The target is a plasmid stabilization protein from Reichenbachiella.

Target sequence: MAYAVEITKAAEEDIRDAYLFYTEQNNGLGHAFEVRLQQAIDSIHTFPFKSQTRFEQTRIIYLKKFPYGVHFRIDKSNSTILIVAVFHTSRDSDLWTTR

Starting nanobody, numbered sequentially along the chain: EVQLVESGGGLVQPGGSLRLSCAASGRTSILEAMAWFRQAPGQEREFVAGIIIKRNLILYADSVRGRFTNSRDNSKNTLYLQMNSLRAEDTAVYYCAAPKEAFIMGLKDADAWDYWGQGTLVTVSS

Computed backbone of the complex, before any changes:
């Protein structure tokens, strides 16, 4: 059965901040970022267990063309994938202290 | 064109539950997302919950997160909103919506949604 994909409030704010950052540089970059984010979320939905855990139960899938990773956890008992962060790759370790 | 019809509204006491349904018909092959919005008197329409269908990606407004569950029956093109632990501030007309195109950043803006139902009234009062 397919997993439901949910996004935490903190991850939604991460996405908004990244989107605004790219849109301020160029209207097309914000759109391109969102397209690549949607593709990464598709990959998570299709192959949720393909990525290995990085820290405790958290996994990362990286966007193509943008230096961002989608950090997520899988709840098998509820068939739910929870996106907990969308961080610039320089911030991959921040999950330890903030999410 | 896509037509949306809401049902399931009614009067309920605080702490109670209701389940809303939104049946989609017409050119449903173009549906990429569906959402629930609500509108209290004198207020703008407020995003409640949404789904990007292909990704089964579900988003909630902060005010309902943990209390409402958004789900969809793909075989019937029907969106459901299970509303638990209802509060007086949940009183509103609830609308189902669908867009021509769905992006994560646009899901919470009413202006991003093109097709709307007629609405179903939910009243929460003691």
């Amino acid at each position: 059965m397919a997993y439901a994909v949910e996004i935490t409030k903190a991850a939604e704010e991460d996405i908004r901040d990244a989107y605004l950052f790219y849109t301020e540089q160029n209207n097309g970059l914000g759109h391109a970022f969102e397209v690549r984010l949607q593709q990464a979320i598709d990959s998570i939905h299709t192959f949720p267990f393909k990525s290995q855990t990085r820290f405790e139960q958290t996994r990362i899938i990286y966007l193509k063309k943008f230096p961002y990773g989608v950090h997520f956890r899988i709840d098998k008992s509820n068939s739910t994938i929870l996106i907990v962060a969308v961080f610039h790759t320089s911030r991959d370790s921040d999950l330890w202290t903030t999410r | 064109e896509v037509q949306l019809v809401e049902s399931g509204g009614g009067l309920v006491q605080p702490g109670g539950s209701l389940r809303l349904s939104c049946a989609a018909s017409g050119r449903t092959s173009i549906l990429e997302a569906m959402a629930w919005f609500r509108q209290a008197p004198g207020q703008e329409r407020e995003f409640v919950a949404g789904i990007i269908i292909k990704r089964n990606l579900i988003l909630y407004a902060d005010s309902v997160r943990g209390r409402f569950t958004n789900s969809r029956d793909n075989s019937k093109n029907t969106l459901y909103l299970q509303m638990n632990s209802l509060r007086a501030e949940d009183t509103a007309v609830y609308y189902c919506a669908a867009p021509k195109e769905a992006f994560i950043m646009g899901l919470k803006d009413a202006d991003a949604w093109d097709y709307w139902g007629q609405g179903t009234l939910v009243t929460v009062s003691s």

All structures and effects on binding described here were computed with a model, not measured.

## Trial 1

Relative to the starting nanobody, Glu32Lys made the predicted interaction stronger and was carried forward. This CDR1 position made no steady target contact with either charge, and the binder's Asn56 even lost its packing against target His45, so the contacts did not explain the gain.

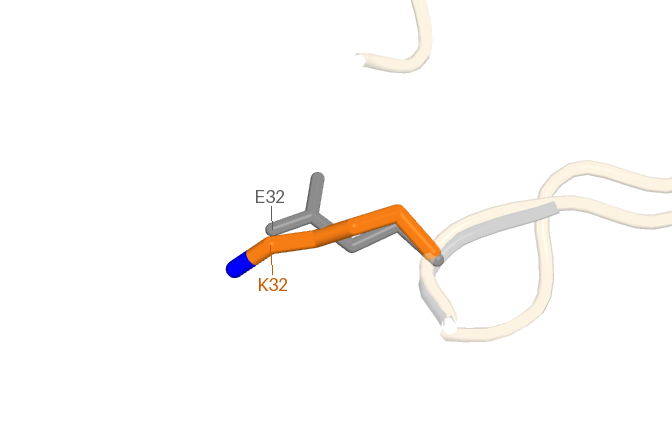
Glu32Lys, with the old side chain gray and the new one orange; target residues, blue in the close-ups, are too distant to appear here. These views use one predicted model apiece and draw its polar contacts as dashes; only those that persist from model to model count as bonds in the text.

## Trial 2

The Asn56Gly variant was predicted to bind far more weakly than the parent sequence and was dropped. In CDR2, Asn56 had hydrogen-bonded to the backbone of target Tyr3 and rested against Ala4. Glycine kept only the main-chain hydrogen bond to Val5 on the target's strand. The lost contacts, or glycine's flexibility, may have been costly in this particular sequence background.

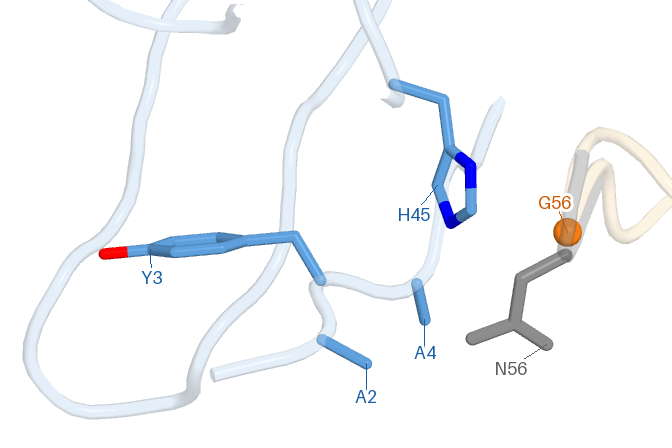
Asn56Gly beside target Ala2, Tyr3, Ala4 and His45.

## Trial 3

With Arg55Ile/Ala110Pro, predicted affinity rose sharply, giving a new parent sequence. Arg55 in CDR2 had hydrogen-bonded to target Gln38, touched Ile41 and formed a salt bridge with Asp42. Isoleucine gave up the polar bonds and lay against all three, while the binder's Leu57 lost contact with target Ile7.

A compact hydrophobic side chain may suit this helical surface. However, Pro110, which like the alanine made no steady contact, could have stiffened CDR3, and neither replacement was tested alone.

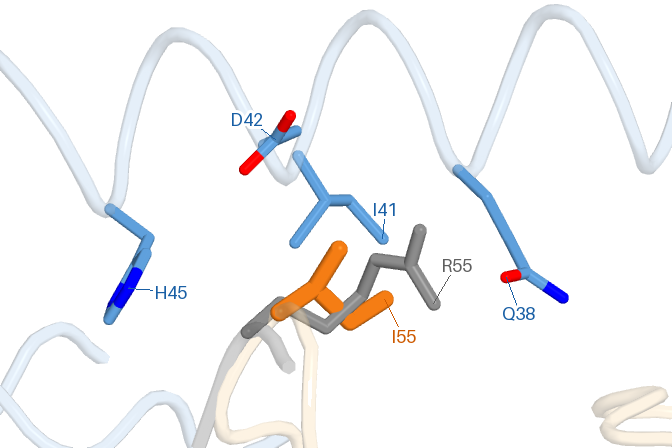
Arg55Ile against target Gln38, Ile41, Asp42 and His45.

## Trial 4

On this prediction, Leu31Ile made little difference to binding, and it was not kept. Neither isomer engaged the target steadily from CDR1, so moving the branch point had no obvious contact to improve or disturb.

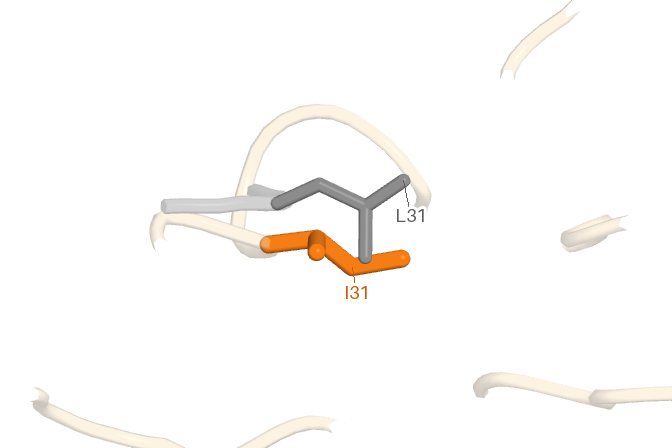
Leu31Ile, with no target residue near enough to be drawn.

## Trial 5

Once Phe103Ser was made, the modelled interaction remained about as strong, and the parent sequence was retained. The phenylalanine in CDR3 had lain against target His31 and Glu34. Serine instead hydrogen-bonded to Glu34, while the binder's Met105 lost touch with target Ile15. The new bond may have offset the lost packing; the ring appeared dispensable.

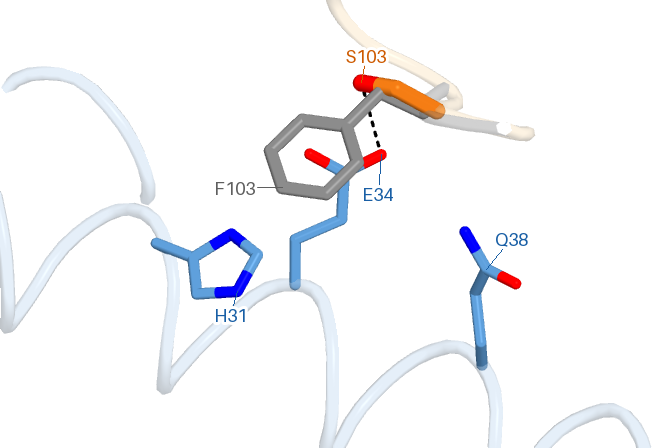
Phe103Ser near target His31, Glu34 and Gln38.

## Trial 6

Phe103His/Ile104Lys/Met105Glu greatly destabilized the predicted complex and was discarded. Ile104 had packed against target Glu34 and Leu37, Met105 against Ile15, Arg16 and Tyr19, and both had made backbone hydrogen bonds with Glu34.

The nanobody now adopted a different pose, with His103 only grazing target His31, Lys104 holding nothing steadily and Glu105 lying against His31. Putting charges in place of two hydrophobic anchors was a likely cause, though the three effects could not be separated.

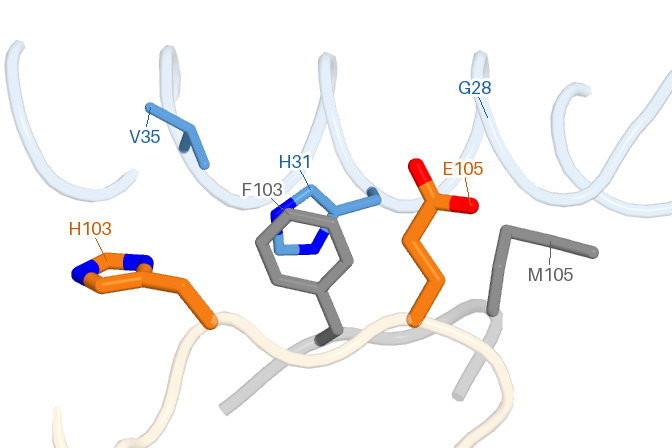
Met105Glu and Phe103His near target Gly28, His31 and Val35, with the old binder superimposed on the new pose.

## Trial 7

Compared with the parent sequence, Ala102Asp/Phe103Asp made the predicted interaction much weaker and was rejected. Ala102 had made a backbone hydrogen bond with target Gln38, and Phe103 had covered His31 and Glu34. The variant could not be placed reliably, so its contacts were unknown, but two carboxylates near Glu34 would plausibly be repelled.

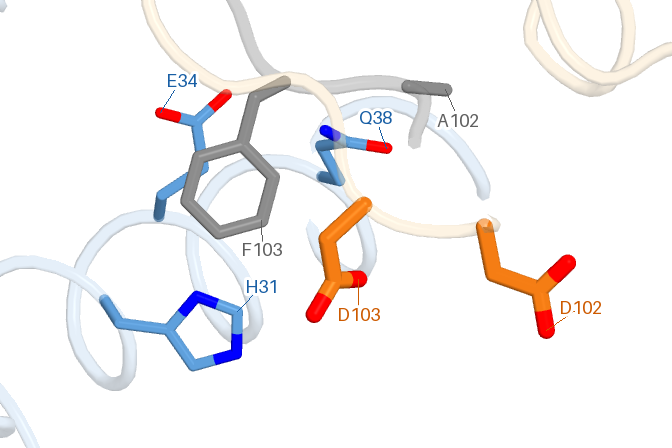
Phe103Asp and Ala102Asp, overlaid on the earlier pose, near target His31, Glu34 and Gln38.

## Trial 8

The Phe103Pro variant was a weaker binder in the model and was set aside. Packing against target His31 and Glu34 gave way to glancing contact with Glu34 and Gln38. Unlike serine, proline offered no compensating hydrogen bond, and it may also have constrained the backbone just before the binder's Ile104 and Met105.

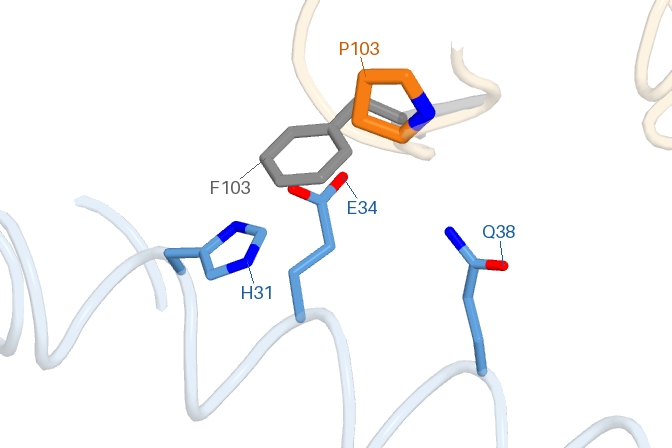
Phe103Pro beside target His31, Glu34 and Gln38.

## Trial 9

When the binder received Lys54Tyr/Ile55Tyr/Phe103Glu, its computed affinity fell steeply, and the parent sequence stood. Lys54 had only brushed target Asp42 and His45, Ile55 had fitted against Gln38, Ile41 and Asp42, and Phe103 against His31 and Glu34. No dependable pose emerged. Two tyrosines might have crowded the helix, or Glu103 might have been repelled by target Glu34.

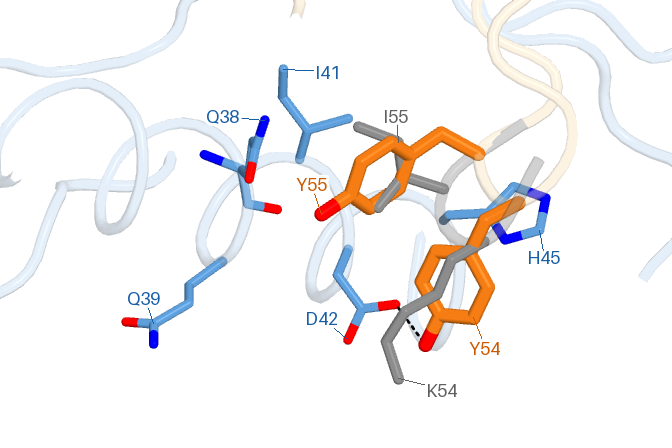
Ile55Tyr and Lys54Tyr with target Gln38, Gln39, Ile41, Asp42 and His45.

## Trial 10

According to the model, Leu57Glu/Leu59Tyr/Phe103Leu made binding far weaker, and it went no further. The CDR2 leucines at 57 and 59 had contacted target Val5 and Ile7, respectively, and Phe103 had contacted His31 and Glu34. The variant had no trustworthy placement. A charge against the hydrophobic side of the target's strand was a reasonable suspect, although the other replacements may have contributed.

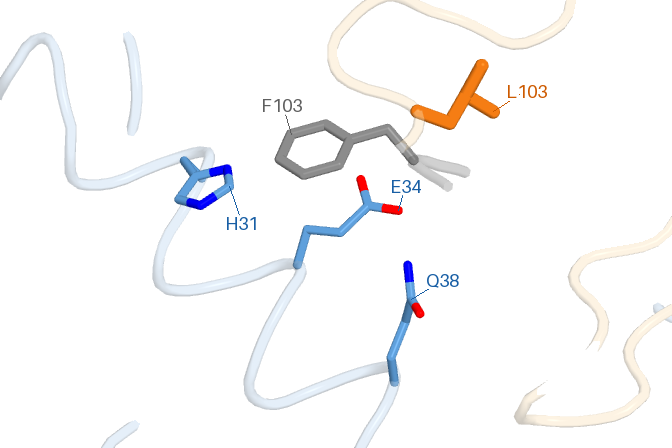
Phe103Leu, superimposed on the earlier pose, near target His31, Glu34 and Gln38.

## Trial 11

After Ile55His/Asn56Asp/Phe103Tyr, the predicted interaction was weakened, so the parent sequence stayed. His55 added hydrogen bonds to target Gln38 and Asp42 and still packed against Ile41 and Asp42. Asp56 touched Ala4 and kept the main-chain bond to Val5, but lost the bond to Tyr3. Tyr103 reproduced phenylalanine's contacts.

Suspicion therefore fell mainly on CDR2, where the new hydrogen bonds may not have repaid the cost of stripping water from polar groups.

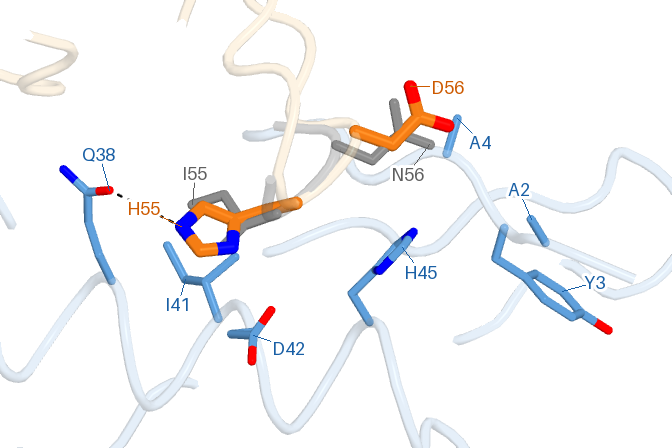
Ile55His and Asn56Asp among target Tyr3, Ala4, Gln38, Ile41, Asp42 and His45.

## Trial 12

Lys54His/Ile55Pro/Asn56Ile strongly destabilized the modelled complex and was not adopted. His54 barely reached target Asp42, and Pro55 kept isoleucine's packing partners. Ile56 leaned on His45 but lost the hydrogen bonds to both Tyr3 and Val5, while the binder's Ile58 gained contact with target Glu6. Proline followed by a β-branched residue may have distorted CDR2 where it paired with the target's strand.

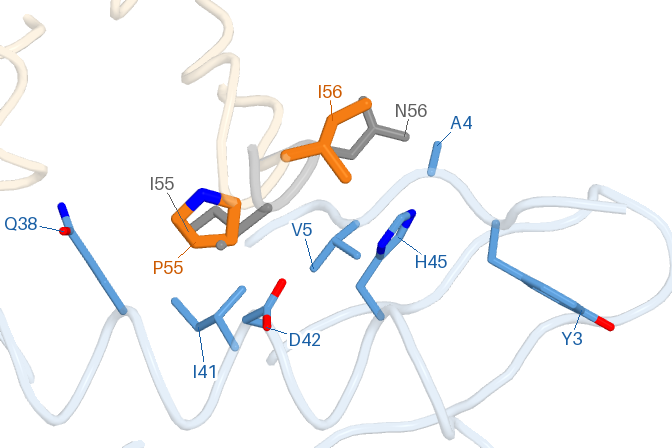
Ile55Pro and Asn56Ile near target Tyr3, Val5, Gln38, Ile41, Asp42 and His45.

## Trial 13

Against the parent sequence, Phe103Gln/Ile104His made the computed interaction far weaker and was abandoned. Phe103 had rested on target His31 and Glu34, and Ile104 on Glu34 and Leu37, but the variant found no convincing pose. Since position 103 had tolerated polar serine, a polar ring facing Leu37 from position 104 seemed the likelier problem.

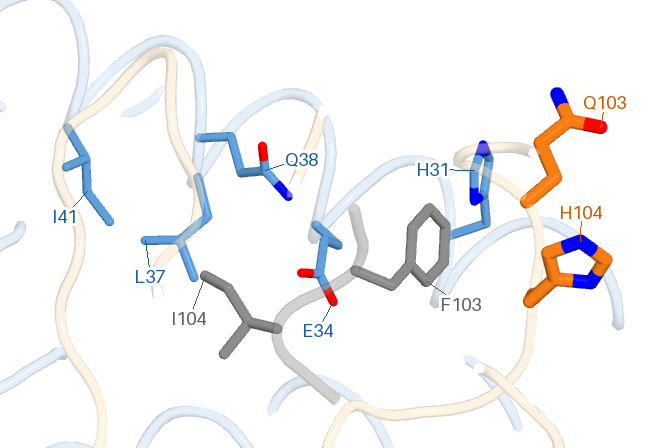
Ile104His and Phe103Gln, laid over the earlier pose, near target His31, Glu34, Leu37, Gln38 and Ile41.

## Trial 14

The Asn56Gly/Ala112Ser/Trp113Tyr variant was predicted to be a stronger binder and became the parent sequence. Gly56 again lost the bond to target Tyr3 and kept that to Val5, while the binder's Leu57 regained target Ile7. CDR3 positions 112 and 113 made no steady contact before or after.

Asn56Gly alone had been very unfavorable in trial 2, so its effect probably depended on context. Ile55 and Pro110 had arrived since then, and the two accompanying replacements could have acted indirectly; glycine could not be credited on its own.

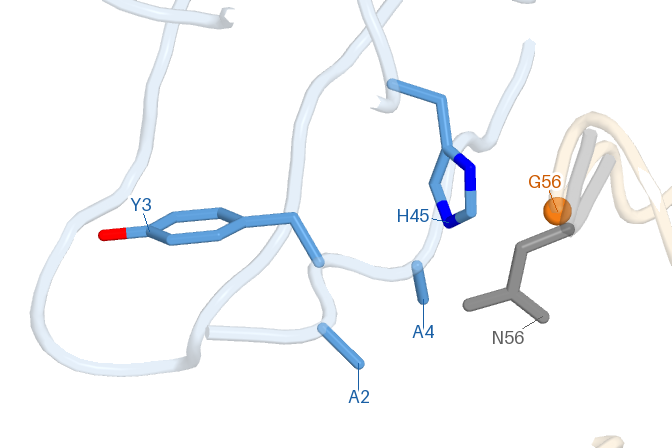
Asn56Gly next to target Ala2, Tyr3, Ala4 and His45.

## Trial 15

With Phe103Tyr/Lys108Arg introduced, predicted affinity held roughly steady, and neither replacement was kept. Phe103 in this parent sequence lay against target Tyr19 and Glu34, whereas tyrosine lay against His31 and Glu34. Arg108 preserved lysine's salt bridge from CDR3 to target Glu12. The binder's framework Arg65 lost its bonds to Glu12 and the Ile7 backbone, perhaps because the two arginines competed for one carboxylate.

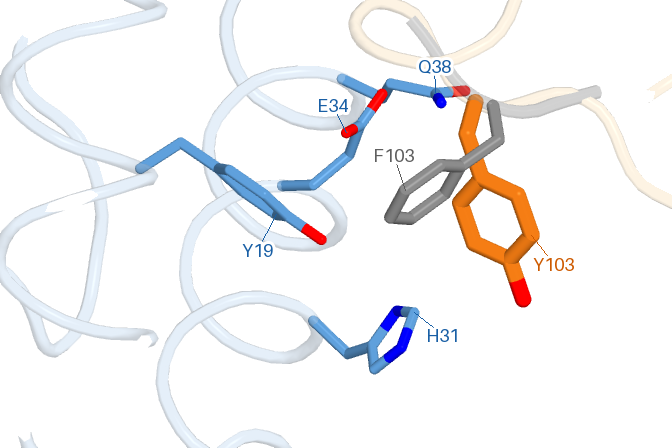
Phe103Tyr with target Tyr19, His31, Glu34 and Gln38.

## Trial 16

By this prediction, Leu57Trp/Phe103Val/Ile104Ala made binding much weaker, and it was rejected. Leu57 had contacted target Val5 and Ile7, Phe103 had met Tyr19 and Glu34, and Ile104 had spanned Glu34, Leu37 and Gln38. The model could not settle on a pose. All three new side chains were hydrophobic, suggesting a problem of shape: tryptophan was perhaps too large and alanine too small.

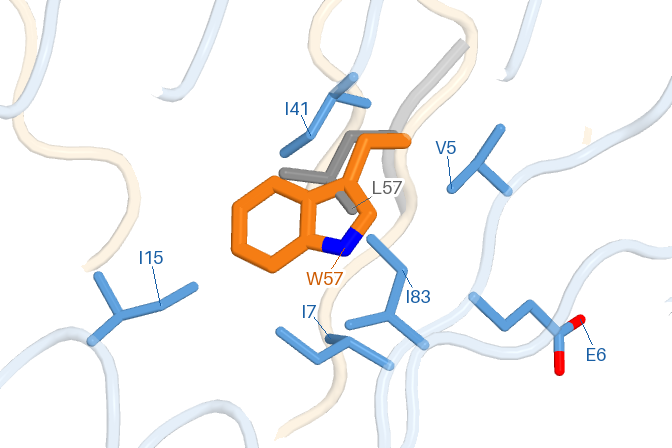
Leu57Trp, overlaid on the earlier pose, among target Val5, Glu6, Ile7, Ile15, Ile41 and Ile83.

## Trial 17

Once Gly56Gln/Leu59Tyr was made, the modelled interaction was undermined, and the parent sequence remained. Gln56 kept the main-chain bond to target Val5 and added packing against His45. Tyr59 kept leucine's contact with Ile7 and also reached Glu12. Both positions gained a partner, so the contacts left the decline unexplained.

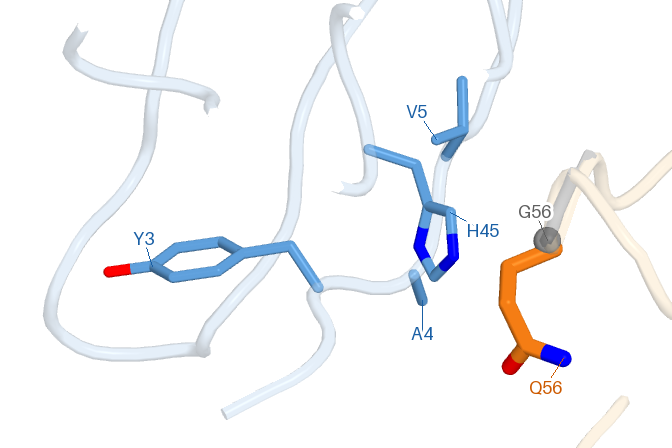
Gly56Gln beside target Tyr3, Ala4, Val5 and His45.

## Trial 18

Gly56Ala/Leu57Ile/Ile104Val substantially destabilized the predicted complex and was discarded. Ala56 preserved the bond to target Val5, and Ile57 added Ile41 to leucine's contacts with Val5 and Ile7. Val104 still engaged Glu34 but no longer reached Leu37 or Gln38. That shortened reach was the most visible loss, although strain from the two CDR2 replacements could not be excluded.

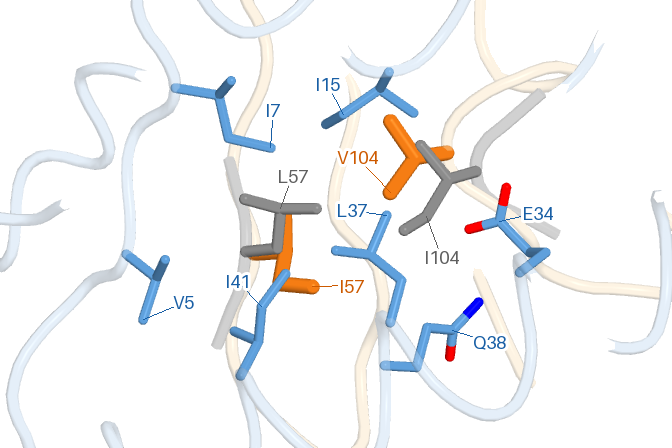
Ile104Val and Leu57Ile with target Val5, Ile7, Ile15, Glu34, Leu37, Gln38 and Ile41.

## The final design and the target's preferences

The best design came from trial 14. It carried Glu32Lys/Arg55Ile/Asn56Gly/Ala110Pro/Ala112Ser/Trp113Tyr and was predicted to bind far better than the starting nanobody, with a confidently modelled interface.

Final sequence: EVQLVESGGGLVQPGGSLRLSCAASGRTSILKAMAWFRQAPGQEREFVAGIIIKIGLILYADSVRGRFTNSRDNSKNTLYLQMNSLRAEDTAVYYCAAPKEAFIMGLKDPDSYDYWGQGTLVTVSS

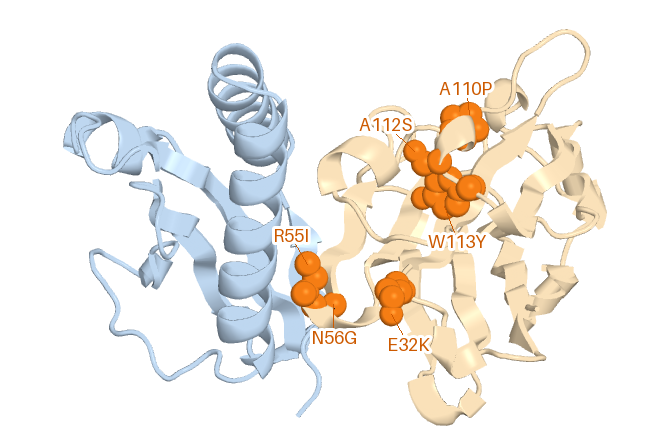
The whole final complex, with the target pale blue, the binder pale orange and side chains that differ from the start as orange spheres.

The predictions favored a CDR2 that paired with the target's strand through main-chain bonds from binder positions 56 and 58 to Val5. Moderately sized aliphatic side chains surrounded this pairing: Leu57 on target Val5 and Ile7, Leu59 on Ile7, and Ile55 on Gln38, Ile41 and Asp42. Glycine served at 56, but only in the later background.

In CDR3, they favored hydrophobic side chains with enough reach, Ile104 toward target Leu37 and Gln38, and Met105 toward Ile15, Arg16 and Tyr19, with both backbones bonded to Glu34. The binder's Ala102 added a backbone bond to Gln38, while position 103 accepted phenylalanine, serine or tyrosine. Complementary charges completed the interface: binder Lys54 with target Asp42, Asp62 with Lys9, and Arg65 and Lys108 with Glu12.

The predictions disfavored proline at binder position 103, as well as variants with acidic residues at 102 or 103, charged, polar or shorter residues at 104, a charge at 57 or 105, or bulky rings at 55, 57 or 59. Most of these were tested only in combination, so the individual causes remained inferences.